Reshaping a nanobody against a stress-response A/B barrel protein

An alanine at the end of a helix sits at the heart of this site, its small side chain leaving the neighbouring backbone within a binder's reach. The target is a stress-response A/B barrel domain-containing protein from Alphaproteobacteria, possibly a single domain of it, and the binder is a 118-residue nanobody. All structures here are predicted, and every effect on binding is computed from them rather than measured.

Target sequence: MHRHTVLFNLKEDANETQVIERLRELAALPTVVAMVLEENIVPISDNSPYKWCLIGDFNDTDAREAYEKHETHVDIIRTTFLPNISGFIMSDINF

Starting nanobody: QVQLQESGGGLVQAGGSLRLSCAASGTISGIVYTGWYRQAPGKERELVAGIWSSGSTTYADSVKSRFTISRDNAKNTVYLQMNSLKPEDTAVYYCAALRDERGLRMYWGQGTQVTVSS

The predicted pose of the binder on its target:
């Protein structure tokens, strides 16, 4: 099992509802086992600086790589994620 | 738990048509998307067509204008109408449903074989 986690913020001028709806479409990609895309419940602070959390679960690292290479993923990242975020961090773990 | 049962697969000549059905049962509240995926021997599983609870649809470029996805909510069934079939459409076709259960979880059917002979 591979877990991909992205914590991110949107730019102030981003259409949040539209961006989040487009990102939820990533859950339909063939190798995704499960996905969480939800707001952080902790108020923004130095210790919790990101508003949004996306977690994707995959059977293995090869499945996560196939997800990243998928044309729909590439398109969503290029047209929706990158233009609208103000910052992000990520992690990948096996378990 | 969501159970998905595909039907309608089979052998067809190039240029022919098939209609695939995906009947959902079990805990079907919270399904926000149903899609058809396919996997040919030696190839990766790919998205073919999907329908969101909003009614919005998406299609792979290779099947646009030839395939149509539709939903019958009374029967909890999603259909894939496949017209102008080509040998390259030969694959196992899988139905999958995305359910919002405090996270988005994909549930898969067992698949149905579609074989298009030239």
């Amino acid at each position: 099992m591979h877990r991909h986690t992205v914590l991110f913020n949107l730019k102030e001028d981003a259409n949040e509802t539209q961006v989040i709806e487009r990102l939820r479409e990533l859950a339909a990609l063939p190798t995704v086992v499960a996905m969480v895309l939800e707001e952080n419940i902790v108020p923004i602070s130095d210790n919790s600086p990101y508003k949004w959390c996306l977690i994707g679960d995959f059977n293995d690292t090869d499945a996560r790589e196939a997800y990243e290479k998928h044309e729909t993923h590439v398109d969503i990242i290029r047209t929706t994620f990158l233009p609208n975020i103000s910052g992000f961090i990520m992690s990948d773990i096996n378990f | 738990q969501v159970q998905l049962q595909e039907s309608g697969g089979g052998l067809v000549q190039a240029g022919g048509s098939l209609r695939l059905s995906c009947a959902a049962s079990g805990t079907i509240s919270g399904i926000v998307y149903t899609g058809w995926y396919r996997q040919a021997p030696g190839k990766e599983r790919e998205l073919v067509a999907g329908i969101w609870s909003s009614g919005s649809t998406t299609y792979a470029d290779s099947v646009k204008s030839r395939f149509t996805i539709s939903r019958d909510n009374a029967k909890n069934t999603v259909y894939l109408q496949m017209n102008s079939l080509k040998p390259e459409d030969t694959a196992v076709y899988y139905c999958a449903a995305l359910r919002d259960e405090r996270g988005l979880r994909m549930y898969w059917g067992q698949g149905t074989q579609v074989t298009v002979s030239s």

Numbering runs sequentially along each chain and follows no antibody scheme. On the target, a helix carrying Arg24, Glu25, Ala27 and the central Ala28 leads through a loop (Leu29 to Val32) into a strand that begins at Val33. The nanobody surrounds Ala28 with Tyr33 of CDR1, Trp52 of CDR2 and the framework residue Tyr37, while its CDR3 lies against both helix and strand. Each trial edits the parent, the best design so far.

Trial 1 changes Asp100 to Tyr in CDR3 and underperforms in silico. The aspartate forms a salt bridge with target Arg24, whereas the tyrosine variant cannot be placed on the target with confidence. Losing the charge pair is a likely cause.

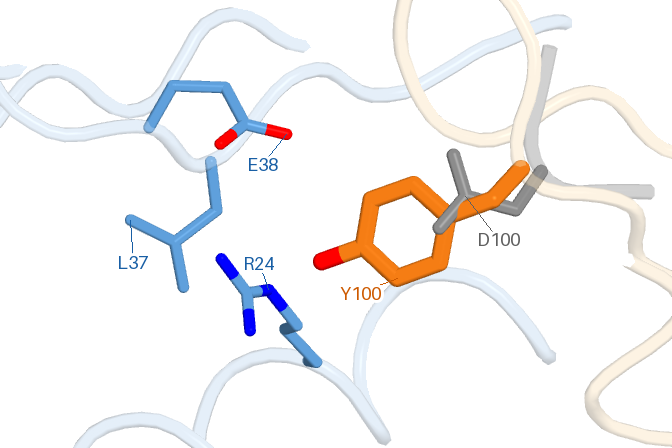
Asp100 to Tyr beside target Arg24, Leu37 and Glu38, with the old side chain gray, the new one orange and the target's residues blue. Throughout, dashed lines are the polar contacts of just the one model drawn; only those that persist from model to model count as bonds in the text.

Trial 2, Leu104 to Ile in CDR3, is predicted to be deleterious. The leucine rests against target Arg24, Ala27 and Met35, and its backbone hydrogen-bonds to that of Met35. Isoleucine gives no reliable complex. It has the same volume but branches closer to the backbone, which suggests that shape matters here.

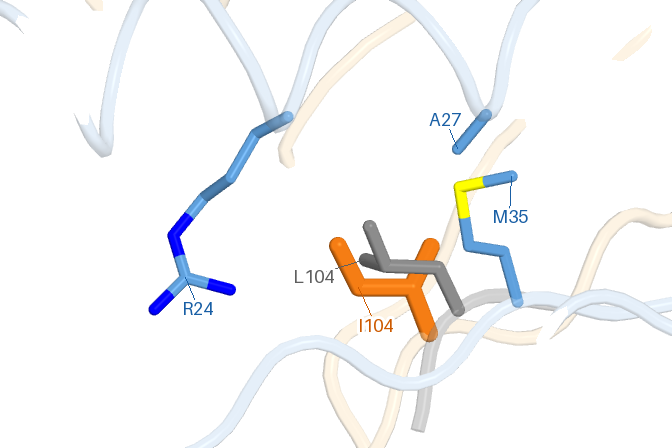
Leu104 to Ile with target Arg24, Ala27 and Met35.

In trial 3, Gly103 to Lys in CDR3 comes out behind in the prediction. The glycine only grazes target Met35 and Val36, and with lysine the binding mode becomes uncertain. The loop may need glycine's backbone freedom, or may lack room for a long charged side chain.

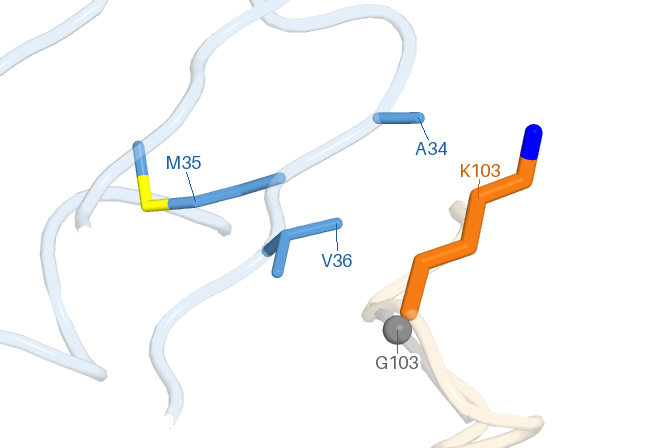
Gly103 to Lys near target Ala34, Met35 and Val36.

Trial 4 combines Ser56 to Thr in CDR2 with Asp100 to Tyr and Met106 to Lys in CDR3, and it outperforms the parent in silico by a wide margin. Position 56 makes no lasting contact with either side chain. Tyr100 replaces the salt bridge to target Arg24 with a hydrogen bond, and binder Leu98 extends its contact from target Ala27 to Ala28.

Like the methionine, Lys106 lies against target Ala28 and pairs its backbone with Val33. It also hydrogen-bonds to the backbone of target Ala27, Leu29 and Val32. Carbonyl oxygens left unpaired at the end of a helix are good partners for an ammonium group, and methionine has no equivalent donor. The lysine is therefore a plausible source of the gain, although this trial does not isolate it. All three edits pass into the new parent.

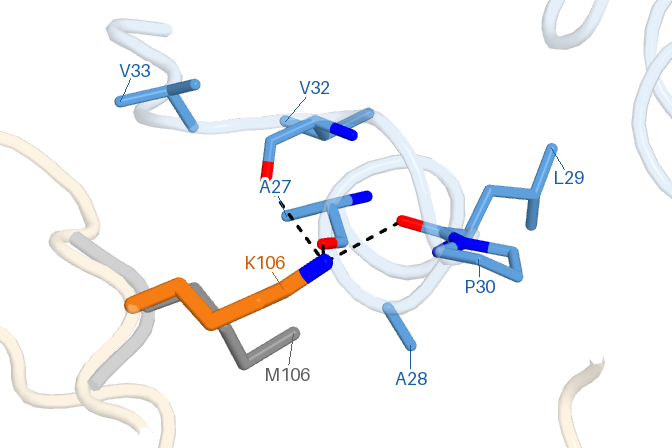
Met106 to Lys among target Ala27, Ala28, Leu29, Pro30, Val32 and Val33.

Trial 5 returns Thr56 to Ser and is predicted to be neutral. Neither residue engages the target steadily, so the threonine probably contributed little to the preceding gain. The parent keeps Thr56.

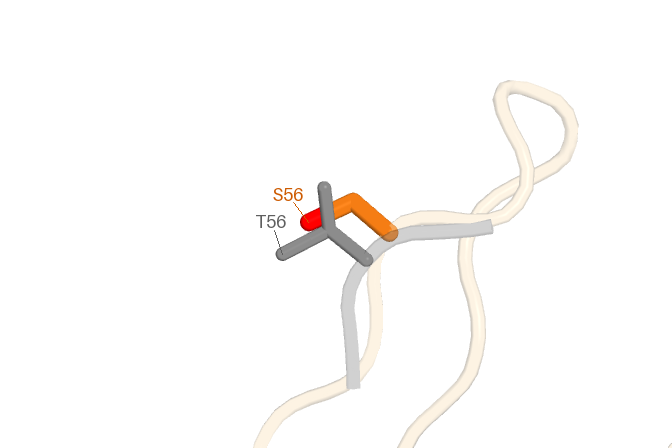
Thr56 to Ser, with no target residue close enough to be drawn.

With Leu104 to Lys, trial 6 falls far behind in the prediction. The lysine still touches target Ala27 and hydrogen-bonds to the backbone of Ala27 and Val32, but the pairing with Met35 disappears and the nanobody shifts. Binder Val32 and Trp52 gain contacts with target Glu25, and Trp52 also meets Leu29. Meanwhile binder Tyr37 loses target Ala28 and Pro30, and binder Leu98 loses Ala27. The new lysine seems to seek the same carbonyls that Lys106 occupies in the parent, at the expense of the overall fit.

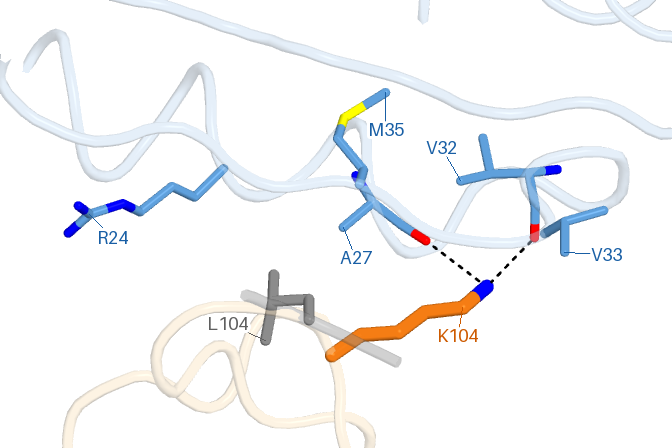
Leu104 to Lys with target Arg24, Ala27, Val32, Val33 and Met35.

Trial 7, Arg105 to Phe in CDR3, is inferior by the score. The arginine merely brushes target Val33 and Ala34, while the phenylalanine settles against Ala34. The contacts do not explain why this added packing brings a loss.

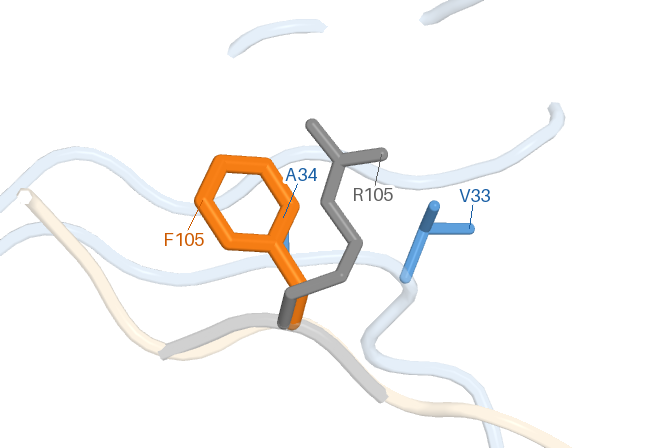
Arg105 to Phe beside target Val33 and Ala34.

Trial 8 makes three CDR3 edits, Tyr100 to Leu, Leu104 to Lys and Arg105 to Lys, and underperforms badly in silico. No dependable arrangement emerges. Leu100 cannot offer tyrosine's hydrogen bond to target Arg24, while position 105 had little contact to lose. Lys104 was very costly alone and could account for the result, but the other edits cannot be judged separately.

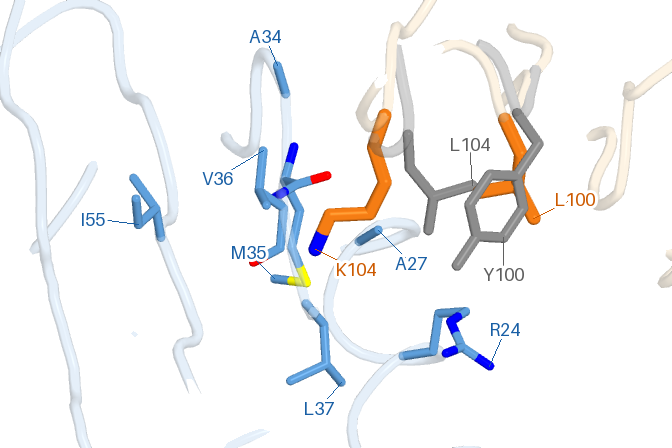
Leu104 to Lys and Tyr100 to Leu, laid onto the parent's pose, near target Arg24, Ala27, Met35 and Val36.

In trial 9, Tyr33 to Val in CDR1 is predicted to be strongly deleterious. The tyrosine covers target Ala28, which the shorter valine scarcely reaches. The nanobody moves, bringing its Val32, Ser53 and Ser54 onto target Glu25. As in trial 6, binder Tyr37 lets go of target Ala28 and Pro30, and binder Leu98 leaves Ala27. Because alanine projects so little, the binder apparently has to supply the bulk that fills this space.

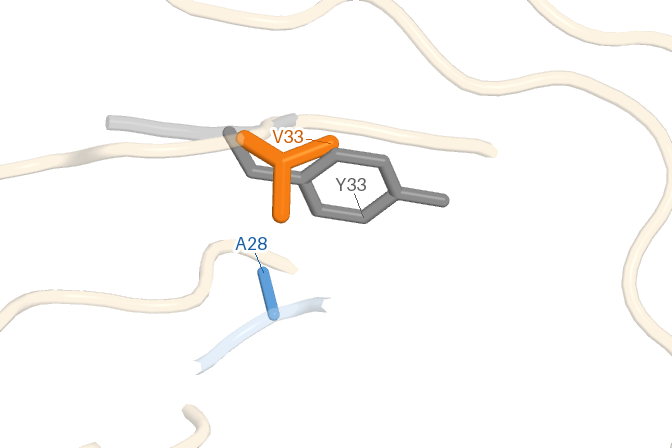
Tyr33 to Val beside target Ala28, with the parent laid onto the variant's pose.

Leu98 to Gly in CDR3, trial 10, is far inferior by the score. Leucine covers target Ala27 and Ala28, whereas glycine makes no consistent contact. Binder Lys106 gains some packing against target Val32, but this evidently does not make up for uncovering a nonpolar patch.

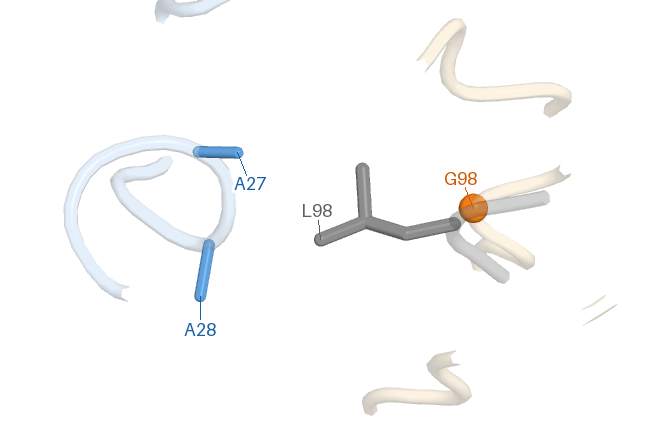
Leu98 to Gly next to target Ala27 and Ala28.

Trial 11 tries Leu98 to Met, which comes out far behind in the prediction. Methionine is hydrophobic and similar in size, yet the model finds no convincing complex. Together with the glycine result, this suggests that the two target alanines favor leucine's compact, branched shape as well as its nonpolar character.

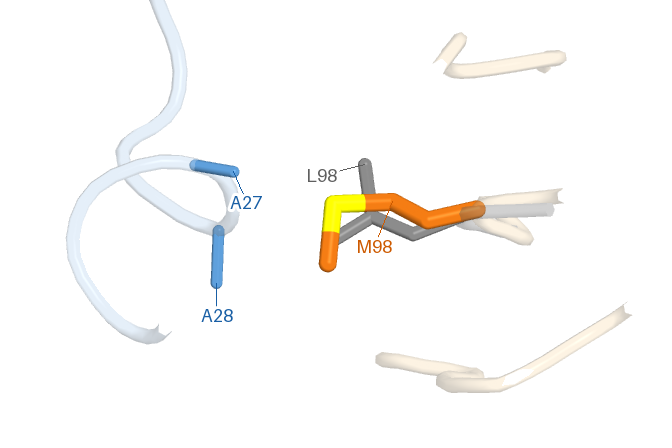
Leu98 to Met next to target Ala27 and Ala28.

Trial 12 changes Trp52 to Arg in CDR2, and the predicted effect is severely deleterious. Both side chains lie against target Glu25, and arginine adds a salt bridge to it. An exposed charge pair often gains little because water already solvates both partners, so the broad indole ring may simply be worth more.

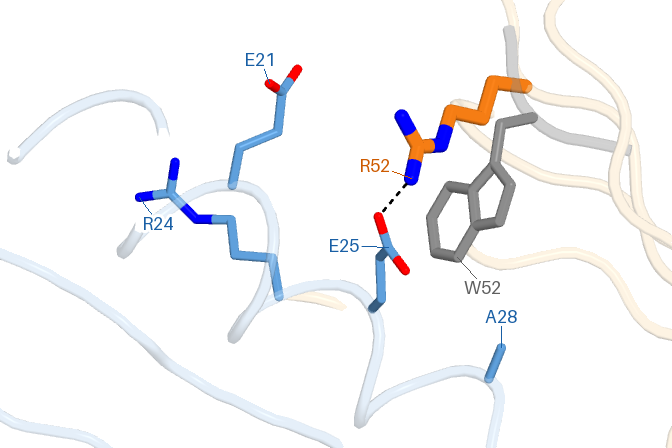
Trp52 to Arg with target Glu21, Arg24, Glu25 and Ala28.

In trial 13, Lys106 to Gly underperforms heavily in silico. The edit removes the side chain that hydrogen-bonds to target Ala27, Leu29 and Val32 and covers Ala28, and no trustworthy pose remains. This supports an anchoring role for the lysine, though glycine also loosens the backbone that pairs with target Val33.

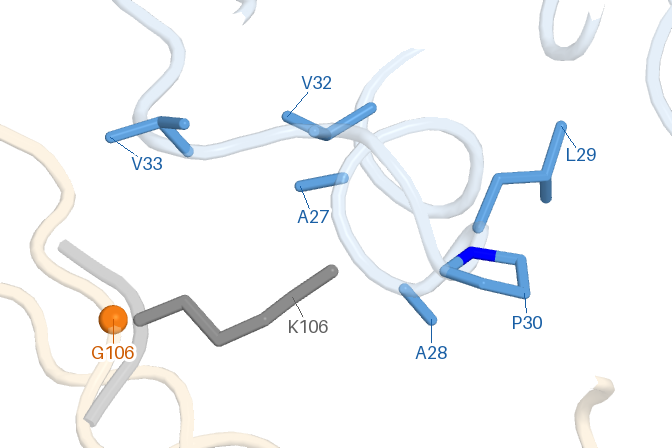
Lys106 to Gly, laid onto the parent's pose, with target Ala27 to Pro30, Val32 and Val33.

Trial 14, Tyr100 to Phe, comes out about level in the prediction. Without the hydroxyl, the hydrogen bond to target Arg24 is gone and the ring only skims Glu38. That bond appears to be worth little. The parent retains tyrosine.

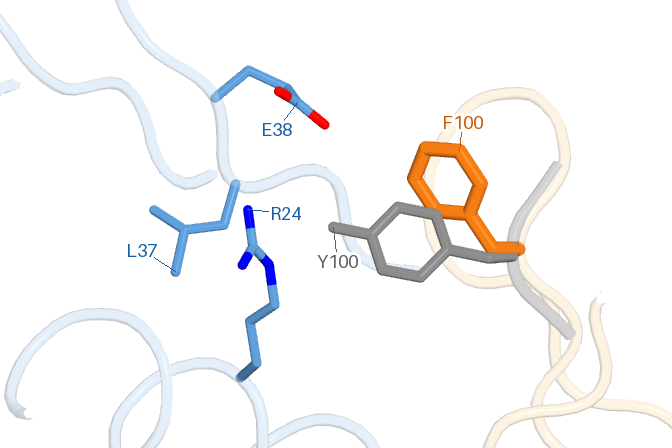
Tyr100 to Phe near target Arg24, Leu37 and Glu38.

Trial 15 joins Leu98 to Tyr, Tyr100 to Leu and Arg105 to Ile, and is greatly inferior by the score. The variant has no well-defined placement on the target. Given the other substitutions at position 98, a large ring over target Ala27 and Ala28 is a reasonable suspect, but the three effects cannot be separated.

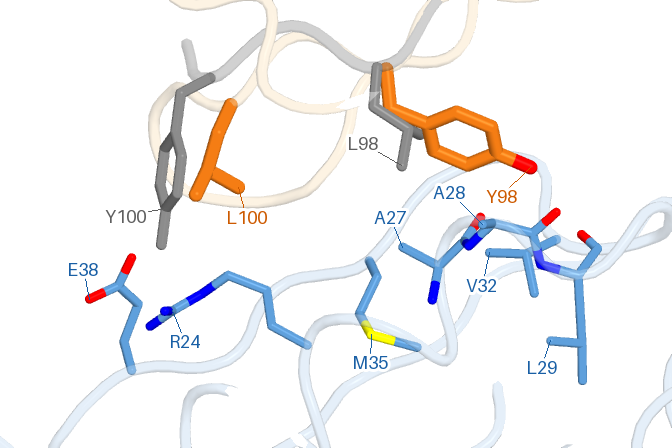
Tyr100 to Leu and Leu98 to Tyr, laid onto the parent's pose, near target Arg24, Ala27, Ala28 and Glu38.

Trial 16 changes Arg102 to Gly in CDR3 and is predicted to be beneficial. Both residues make only glancing contact with target Val36, so the contacts offer no explanation. Glycine may let the loop turn more easily. Gly102 is carried forward.

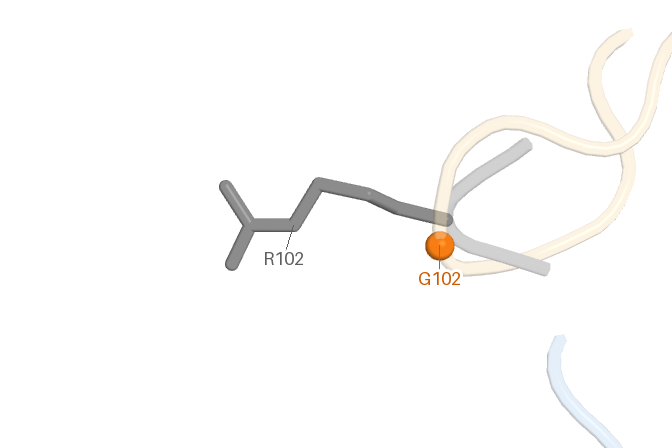
Arg102 to Gly, with no target residue close enough to be drawn.

With Leu104 to Phe, trial 17 underperforms the new parent in silico. The ring preserves the backbone bond to target Met35 and widens the packing from Ala27 to include Arg24 and Met35. Touching more of the target does not ensure a better fit, and the rigid ring may suit the space between helix and strand less well than leucine.

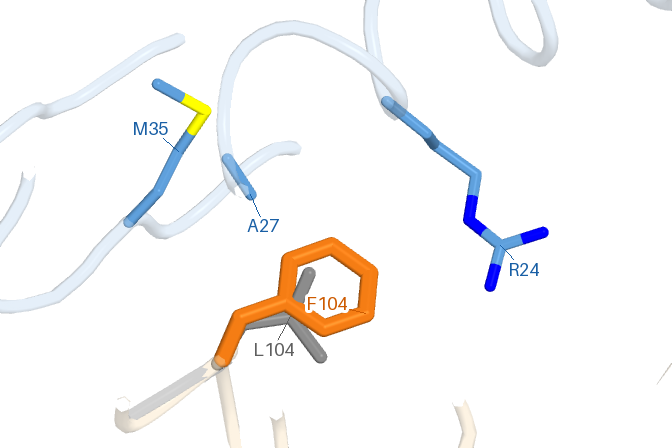
Leu104 to Phe with target Arg24, Ala27 and Met35.

Trial 18 combines Thr56 to Ser, Gly102 to Arg and Leu104 to Tyr, and comes out behind in the prediction. Ser56 stays clear of the target, Arg102 grazes target Val36, and Tyr104 makes the same contacts as phenylalanine did. Restoring the arginine undoes an earlier gain, so the loss cannot be assigned to the tyrosine alone.

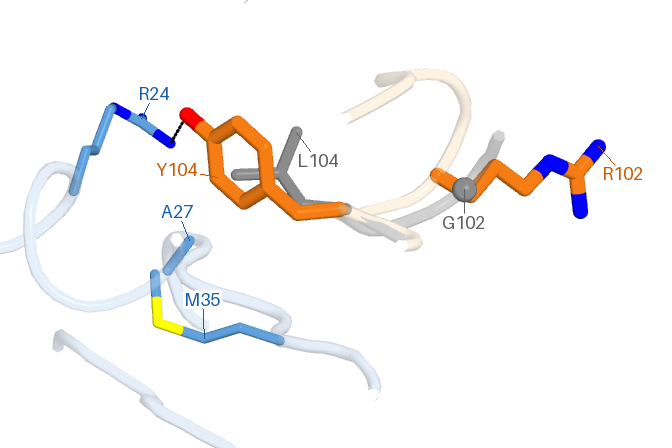
Leu104 to Tyr and Gly102 to Arg, with target Arg24, Ala27 and Met35.

In trial 19, Tyr100 to Glu is superior by the score. In this parent the tyrosine has only a faint contact with target Glu38. Glutamate restores the salt bridge to target Arg24 that aspartate made at the start, and this attraction seems to outweigh the like charge of nearby Glu38. The edit is kept.

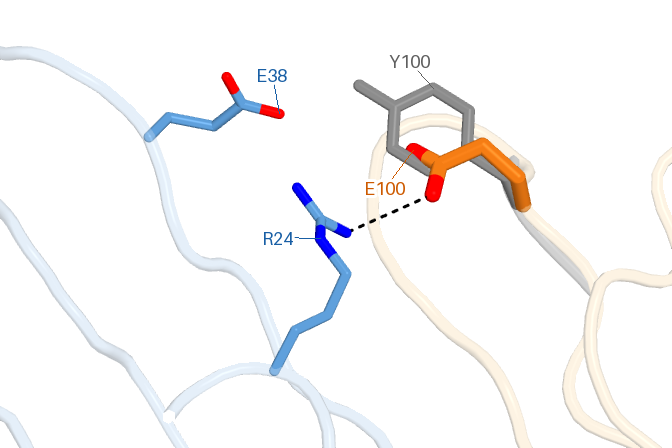
Tyr100 to Glu with target Arg24 and Glu38.

The best design overall thus carries Ser56 to Thr, Asp100 to Glu, Arg102 to Gly and Met106 to Lys. It far outperforms the starting nanobody in silico, and its interface is predicted with confidence.

Final nanobody: QVQLQESGGGLVQAGGSLRLSCAASGTISGIVYTGWYRQAPGKERELVAGIWSSGTTTYADSVKSRFTISRDNAKNTVYLQMNSLKPEDTAVYYCAALREEGGLRKYWGQGTQVTVSS

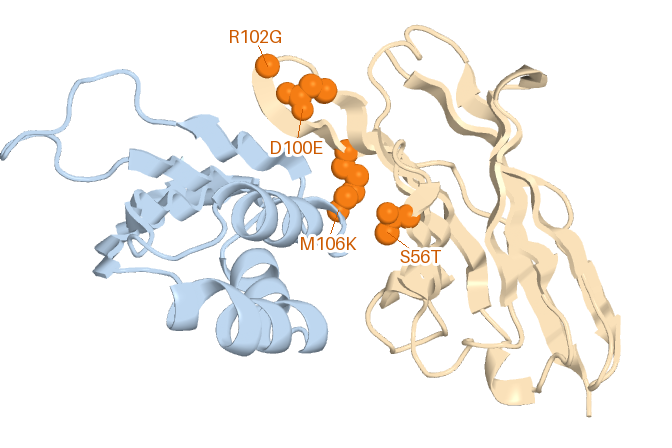
The final complex, with the target pale blue, the binder pale orange and the side chains that differ from the start as orange spheres.

Against this target, the predictions favor a binder that encloses the end of the helix and pairs its backbone with Val33 and Met35 of the adjoining strand. They favor lysine at binder position 106, donating hydrogen bonds to the backbone of target Ala27, Leu29 and Val32, and an acidic residue at 100 facing target Arg24. Target Ala27 is best served by leucines at 98 and 104. Binder Tyr33 and Trp52 supply aromatic bulk over target Ala28 and Glu25, while Tyr37, never varied, bonds to the backbone of Ala28 and covers Pro30. Glycine is preferred at binder positions 102 and 103, arginine beats phenylalanine at 105, and position 56 accepts serine or threonine.

The predictions disfavor shrinking binder residues 33, 98 or 106, replacing either leucine even with another hydrophobic residue, putting lysine at 104, and trading Trp52 for a salt bridge.